Target: crossover junction endodeoxyribonuclease RuvC, from Bacteria (possibly one domain of it): MRVLGIDPGIARLGWGVILEVSGEVKPIAYGCFTTDKRFQDDQRLQKLFSQINKVIKKYQPEVLAIEDLFFAANAKTALQVGQARGIVLLAAALAGLKVNSYTPLKIKLSLVGYGRAEKYQVQQMVETLLRIKEKIKIDDTADALAVALTHCYLYKLEQKLK
Starting design, a nanobody: QVQLQESGGGLVQAGGSLRLSCVASGRLYFVDNMVWFRQAPGKERKFVAAIRGKYPMYAESVKGRFTISRDNAKNTVHLQMNSLKPEDTAVYYCHSVDLETDDTYWGKGTQVTVSS

Folding the sequences together gives this model.
């Protein structure tokens, strides 16, 4: 199962594709898209949509895993994250991806084992589970990989319960 | 409905070693994630170590001295504590979560006291 994880944002959009086979996970590709704040929001969103579609075409994921929008710092930020999230959902729908959404709490519980886990603990577990030797420098990329991993582990748990 | 029981605490001199155990019982589908915390008197609980499957993670203050491991056949997670220091004195708790319900579970704790 190939899973695309997304940490949505208009200025920075973290992404990662992971492969899961029989409970084993490995990274396929990951990165962060950026947009220039000097451009209008519609142009920035068009660029992100194009870049997301290129990732989907190149890596052929089967599932989108995306973080729920619960903890936006202010109303303007929440609206911009929502706009970026909407473009990602549209790209996933057009490509026929199954969409799954996870809260920050669920991500922390799934990867570290407790809900008050610090961001650095989540990132360390991502690097450990994916056997990434170099520290991931961009938080948005680490967050995207974290939500993709969360899907893999919760999907495996759901299969065991059926 | 997971029950967690810690054991292996005690009094030890600085530089000594202790091995803590946490045995899980009940619904075990989510025992894949186990976390050790510690709480010194008058302080908040602090993260010590976690294990997800076979993959450990440590607080910086214990890295290289403590080792977390698991015995799936006995549904047990261990914390081997070497080179103990007086600042390691605390009640040690194991913690788990049921990922289906998001319910959290704590053991009763085991006292570790490191004398100088």
């Amino acid at each position: 199962m190939r899973v695309l994880g997304i940490d949505p944002g208009i200025a920075r959009l973290g992404w990662g594709v992971i492969l899961e086979v029989s409970g084993e996970v490995k990274p396929i590709a990951y990165g962060c898209f950026t947009t220039d704040k000097r451009f209008q929001d519609d142009q920035r969103l068009q660029k992100l949509f194009s870049q997301i579609n290129k990732v989907i075409k190149k890596y052929q994921p089967e599932v989108l895993a995306i973080e729920d929008l619960f903890f936006a710092a202010n109303a303007k930020t929440a609206l911009q994250v929502g706009q970026a999230r909407g473009i990602v959902l549209l790209a996933a729908a057009l490509a026929g991806l199954k969409v799954n959404s996870y809260t920050p709490l669920k991500i922390k519980l799934s990867l570290v084992g407790y809900g008050r886990a610090e961001k650095y603990q989540v990132q360390q577990m991502v690097e450990t589970l994916l056997r990434i030797k170099e520290k991931i420098k961009i938080d948005d990329t680490a967050d995207a990989l974290a939500v993709a991993l969360t899907h893999c582990y919760l999907y495996k748990l759901e299969q065991k319960l059926k | 409905q997971v029950q967690l029981q810690e054991s292996g605490g005690g009094l030890v001199q600085a530089g000594g070693s202790l091995r803590l155990s946490c045995v899980a019982s009940g619904r075990l589908y989510f025992v894949d994630n186990m976390v050790w915390f510690r709480q010194a008197p008058g302080k908040e609980r602090k993260f010590v170590a976690a294990i997800r499957g076979k993959y450990p993670m440590y607080a910086e203050s214990v890295k290289g001295r403590f080792t977390i491991s698991r015995d799936n056949a006995k549904n047990t997670v261990h914390l081997q504590m070497n080179s103990l220091k007086p600042e390691d004195t605390a009640v040690y708790y194991c913690h788990s979560v049921d990922l289906e319900t998001d319910d959290t579970y704590w053991g009763k704790g085991t006292q570790v006291t490191v004398s100088s």
Nothing here was measured: both the structures and the changes in binding come from a computational model that scores predicted interfaces.

## R52Y + L99I

The first design carried two substitutions in the binder (residues are numbered sequentially along each chain). R52, in CDR2, made a side-chain H-bond to the backbone of the target's S110 and lay against L111, M125, L129 and Y153. L99, in CDR3, made a backbone H-bond to K106 and packed against L109, S110 and L154.

Predicted affinity was far lower than the starting design's, so the starting design remained the parent. The model could not place either new side chain with confidence, so there are no contacts to explain the drop. The pair also leaves open which substitution did the harm.

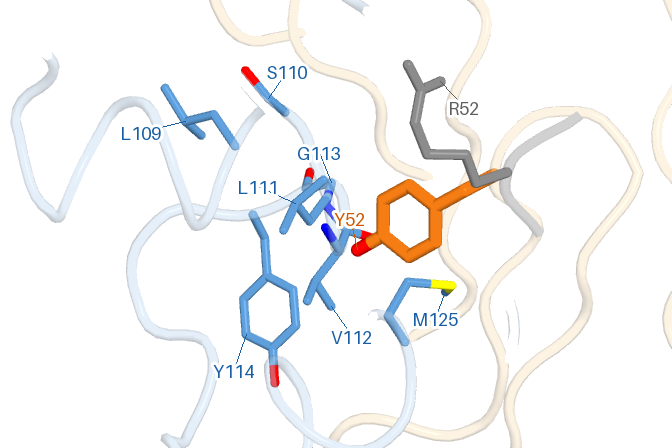
Close-up of R52Y laid onto the earlier design's pose, with the old side chain in gray, the new one in orange and target residues including S110, L111 and M125 in blue. Only one of the repeated predictions is pictured each time, with dashes for its possible hydrogen bonds; the text goes by what most predictions agree on, which may be fewer bonds.

## D102H

D102, in CDR3, formed a salt bridge with the target's K106 and also touched L109. Histidine took its place.

The modelled interaction got much weaker, and the parent was kept. H102 still reached K106 through an H-bond and still touched L109, but the salt bridge was gone. The likely reason is charge: aspartate is negative and suits a lysine, while histidine is neutral or partly positive.

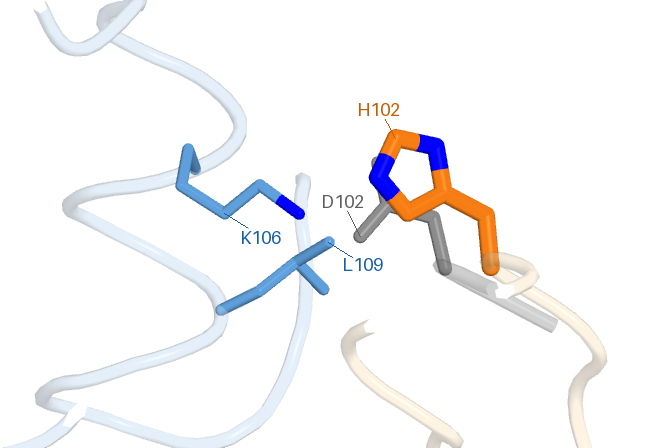
Close-up of D102H beside the target's K106 and L109.

## N33V

N33 sits in CDR1. Its side chain made H-bonds to the backbone of L109 and S110 on the target and rested on G113. Valine cannot make those H-bonds.

Predicted binding was stronger, and this design became the new parent. V33 kept the contact with G113 and added one with V112. Elsewhere in the binder, F30 now reached L161 and L99 reached L157. A nonpolar side chain probably suits the surface around V112 and G113 better than an amide does, enough to outweigh the lost H-bonds.

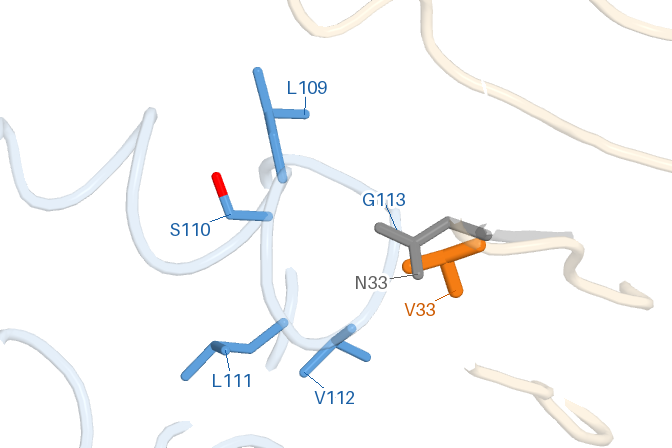
Close-up of N33V near the target's L109, S110, L111, V112 and G113.

## L99W

In this parent, L99 in CDR3 held its backbone H-bond to K106 and packed against L109, S110, L154 and L157. The substitution put a much larger aromatic ring there.

Predicted affinity fell sharply, and the parent stayed in place. W99 kept the backbone H-bond and the contacts with L154 and L157 but lost L109 and S110. Two neighbours in the binder also lost contacts: F47 with Y114, and V97 with G113. Tryptophan is probably too bulky for a site that leucine fills.

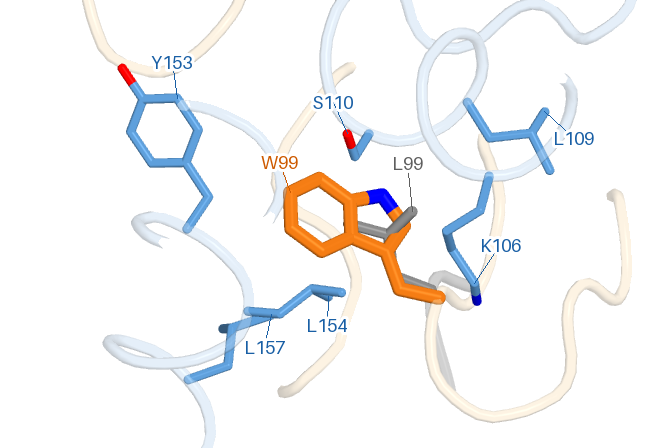
Close-up of L99W with the target's K106, L109, S110, Y153, L154 and L157.

## H95V

H95, at the start of the CDR3 contacts, used its side chain to H-bond to the backbone of the target's G113. Valine is nonpolar and has no such bond to offer.

The modelled interaction was weaker, a plain loss though not among the most severe, and the parent was unchanged. V95 had no lasting contact with the target, and R52 no longer touched M125. Losing the H-bond to G113 is the likeliest cause.

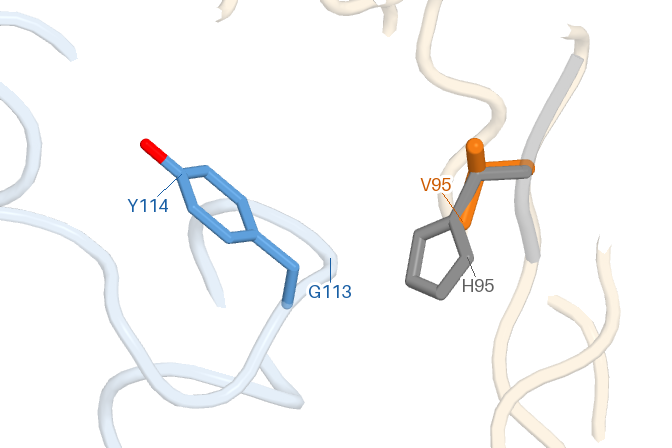
Close-up of H95V beside the target's G113 and Y114.

## R52M

Here R52 was changed alone. In the parent it H-bonded to the backbone of S110 and packed against M125, L129 and Y153. Methionine is also long, but uncharged and unable to make that H-bond.

Predicted binding was much weaker, and the substitution was dropped. M52 kept all three packing contacts and added L111, while D32 of the binder gained an H-bond to Y153. L99 lost its contact with L157. Since the packing survived, the missing polar contact with S110 is the probable reason.

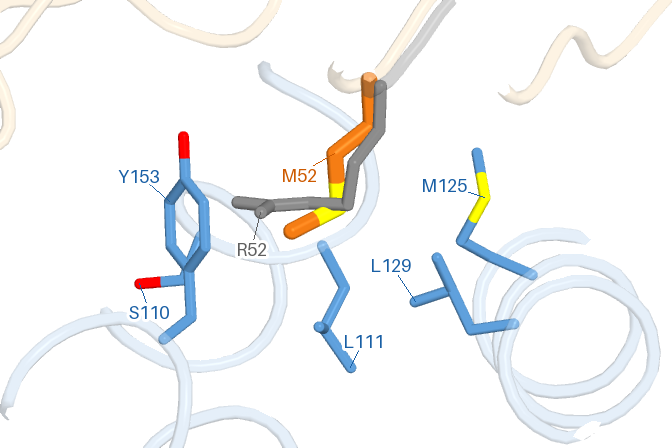
Close-up of R52M among the target's S110, L111, M125, L129 and Y153.

## Y29A + L99I

Y29, in CDR1, H-bonded through its side chain to the backbone of K160 and L161 and packed against both. L99 had the same contacts as before: the backbone H-bond to K106, and packing on L109, S110, L154 and L157.

This design's predicted affinity was far lower, leaving the parent as it was. A29 held no lasting contact, whereas I99 kept every contact leucine had made. That points towards the lost tyrosine, but neither substitution was tested alone, so the blame cannot be assigned firmly.

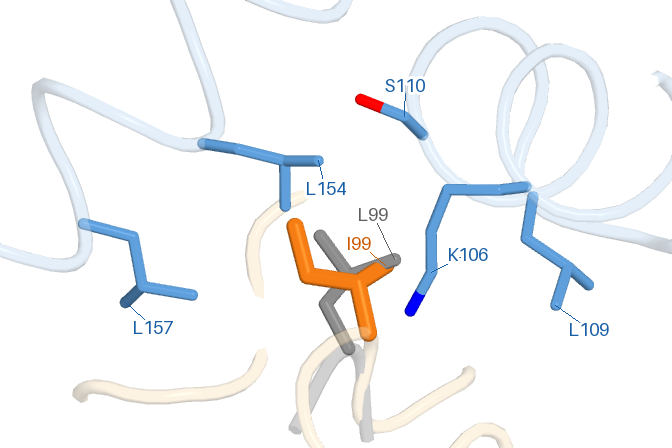
Close-up of L99I with the target's K106, L109, S110, L154 and L157.

## R52S + L99F

The same two positions as in the first design were changed together, this time to a short polar residue and an aromatic one. R52 was still bonded to the backbone of S110 and packed on M125, L129 and Y153; L99 was still anchored at K106 and set among L109, S110, L154 and L157.

The model predicted much weaker binding, and the parent was retained. Neither S52 nor F99 could be placed reliably, so the contacts offer no explanation. Serine is too short to replace arginine's reach, but the share due to each substitution is unknown.

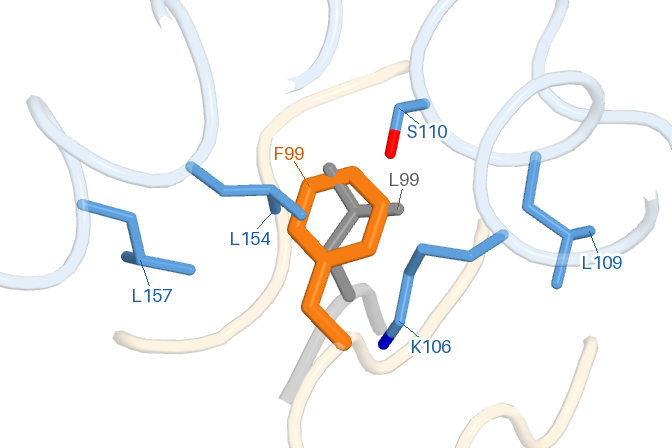
Close-up of L99F with the target's K106, L109, S110, L154 and L157.

## F30A + Y55A

Two aromatic residues were cut back to alanine. F30, in CDR1, packed against L157 and L161. Y55, in CDR2, packed against T128 and L129 and H-bonded to R131.

Predicted affinity was higher, and both substitutions were carried into the new parent. A30 still touched L157, and A55 still touched T128 and L129, though the H-bond to R131 was gone. In the binder, Y29 gained L157 and E100 gained L161, while L99 lost L157. These contacts do not clearly explain the gain, and the pair does not show which alanine helped.

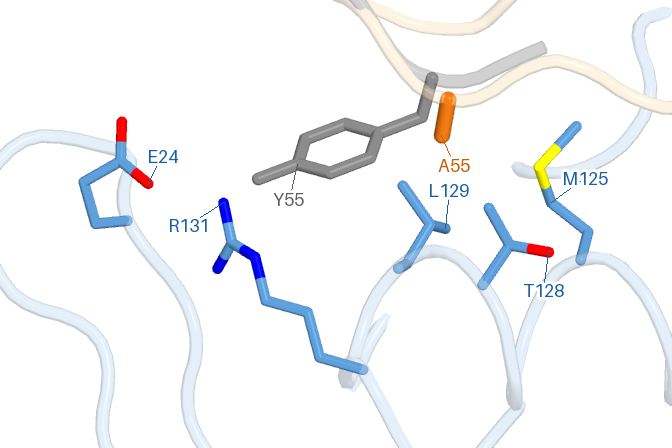
Close-up of Y55A near the target's E24, M125, T128, L129 and R131.

## T104E

T104, late in CDR3, had no lasting contact with the target. Glutamate is longer and negatively charged.

Predicted binding was about the same, so the parent did not change. E104 now lay against L109, while A55 lost T128. A charged group probably gains little from a leucine.

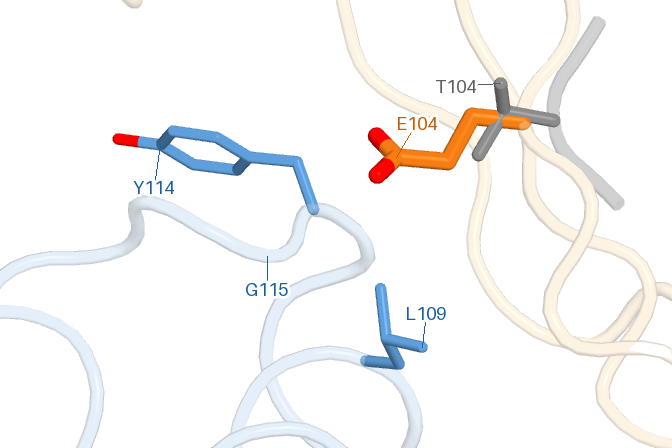
Close-up of T104E near the target's L109, Y114 and G115.

## V97A

V97, in CDR3, packed against L109 and G113. Alanine keeps the site nonpolar but fills less of it.

The modelled interaction was essentially unchanged, and the parent stood. A97 kept L109 and lost G113; R52 also lost L111, and A55 lost T128. The extra bulk of valine seems to matter little here.

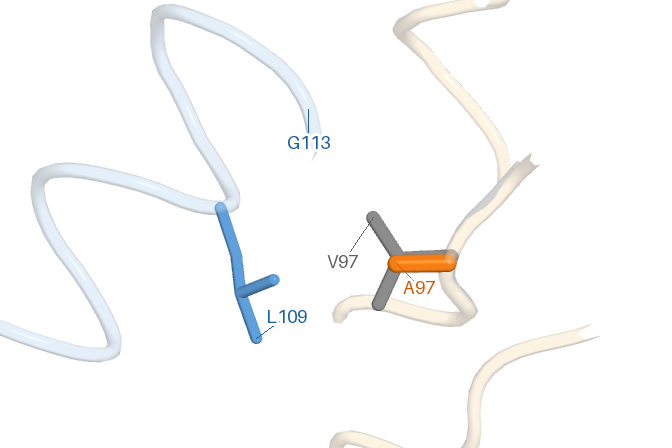
Close-up of V97A beside the target's L109 and G113.

## Y58Q

Y58 lies at the end of the CDR2 contacts, where it only just reached the target's Q124. Glutamine replaced the aromatic ring with a smaller polar group.

No real difference in predicted affinity followed, and the parent was kept. Q58 had no lasting contact. With so little at stake in the original contact, a flat result is unsurprising.

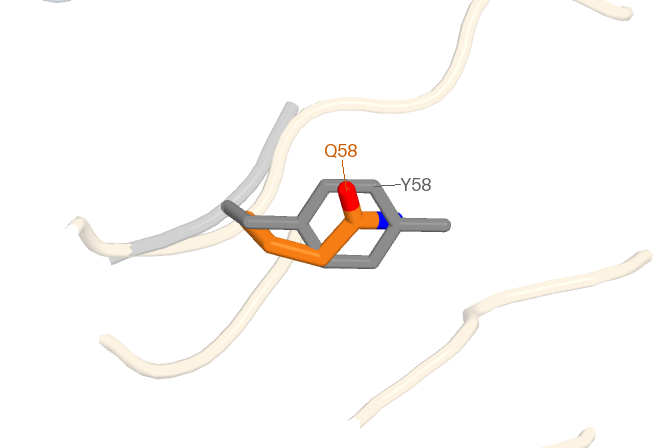
Close-up of Y58Q, with no target residue near enough to be drawn.

## A55L

A55, already changed from tyrosine, packed against T128 and L129. Leucine made this CDR2 position larger and greasier.

Predicted binding was much weaker, and A55 stayed in the parent. L55 kept L129 but lost T128, and R52 lost M125. Size alone cannot be the reason, because the larger tyrosine had been accommodated here earlier; the contacts explain the drop only in part.

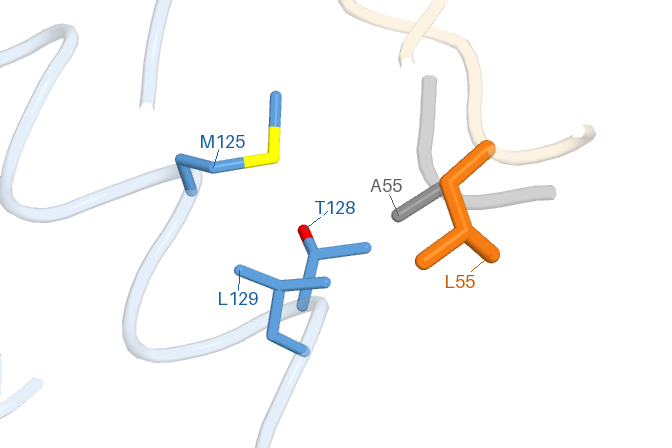
Close-up of A55L with the target's M125, T128 and L129.

## P56A

P56, next along CDR2, made only marginal contact with T128. Alanine removed the proline ring.

Predicted affinity held level, and the parent went forward unaltered. A56 had the same marginal contact, although R52 lost L111. The position appears to contribute little directly.

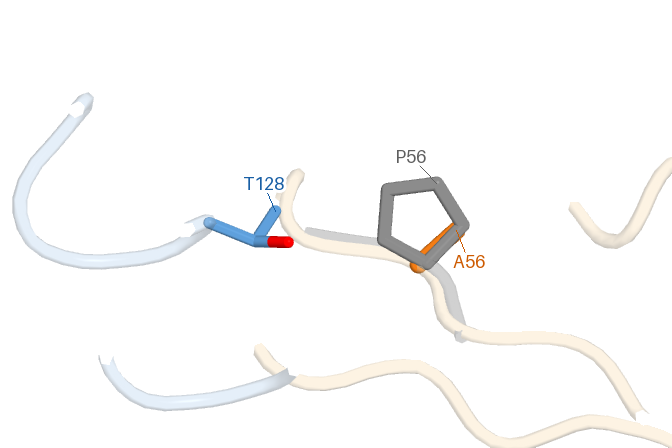
Close-up of P56A beside the target's T128.

## L99W on the newer parent

This substitution was repeated now that positions 30 and 55 were alanine. L99 made its backbone H-bond to K106 and packed against L109, S110 and L154.

The modelled interaction became far weaker, and leucine was retained. W99 kept the H-bond and L154, and reached L157, E158 and L161, but gave up L109 and S110. Y29 and A30 both lost L157, and E100 lost L161. The large ring probably displaced its neighbours' contacts.

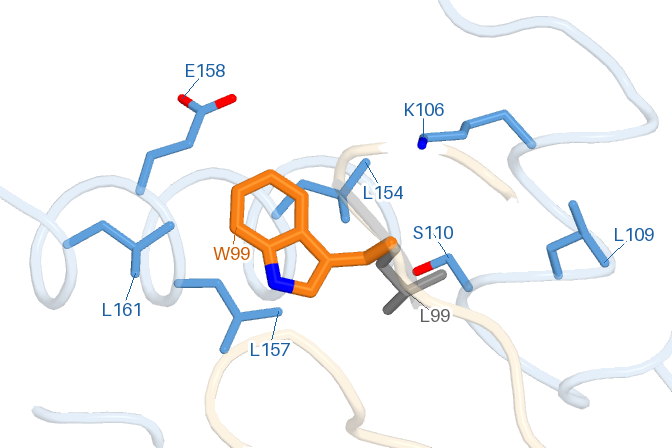
Close-up of L99W with the target's K106, L109, S110, L154, L157, E158 and L161.

## M57I

M57, in CDR2, packed against V112, Q121 and Q124. Isoleucine is also nonpolar, but branched and shorter.

Predicted binding was stronger, and the substitution was accepted. I57 kept Q121 and Q124 and exchanged V112 for M125. F47 gained Q121, while R52 lost L111. A compact nonpolar side chain probably suits this mixed patch slightly better than a long flexible one.

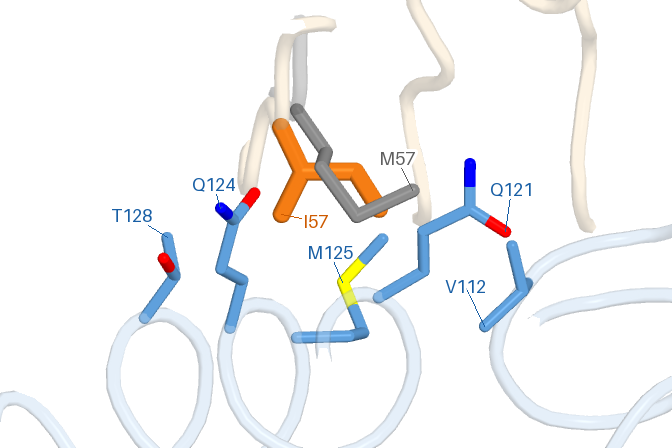
Close-up of M57I near the target's V112, Q121, Q124, M125 and T128.

## The final design

The last design was the best overall, with predicted binding far stronger than at the start. It carries F30A + N33V + Y55A + M57I.

Final design: QVQLQESGGGLVQAGGSLRLSCVASGRLYAVDVMVWFRQAPGKERKFVAAIRGKAPIYAESVKGRFTISRDNAKNTVHLQMNSLKPEDTAVYYCHSVDLETDDTYWGKGTQVTVSS

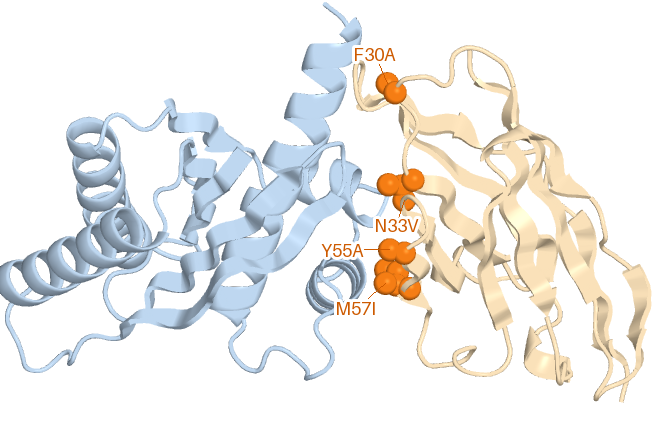
The whole final complex, with the target in pale blue, the binder in pale orange and the side chains that differ from the start as orange spheres.

## What this target wants from a binder

The predictions favor a binder that combines a few polar anchors with compact nonpolar packing. At position 52 they favor arginine, which bonds to the backbone of S110; methionine alone was much worse, and tyrosine and serine fared badly in pairs. At 95 they favor histidine, bonded to the backbone of G113, and at 102 a negative charge facing K106.

Position 99 favors leucine. Tryptophan was much worse on two parents; isoleucine and phenylalanine were tried only in failed pairs, so they remain unsettled. Y29 is probably worth keeping for its contacts near K160 and L161, though its loss was never tested alone.

Nonpolar side chains are favored at 33, beside V112 and G113, and at 57, where isoleucine did better than methionine. Alanine at 30 and 55 was favored as a pair, and leucine at 55 is best avoided. Positions 56, 58, 97 and 104 tolerated the single changes tried, so they look like freer places to adjust other properties.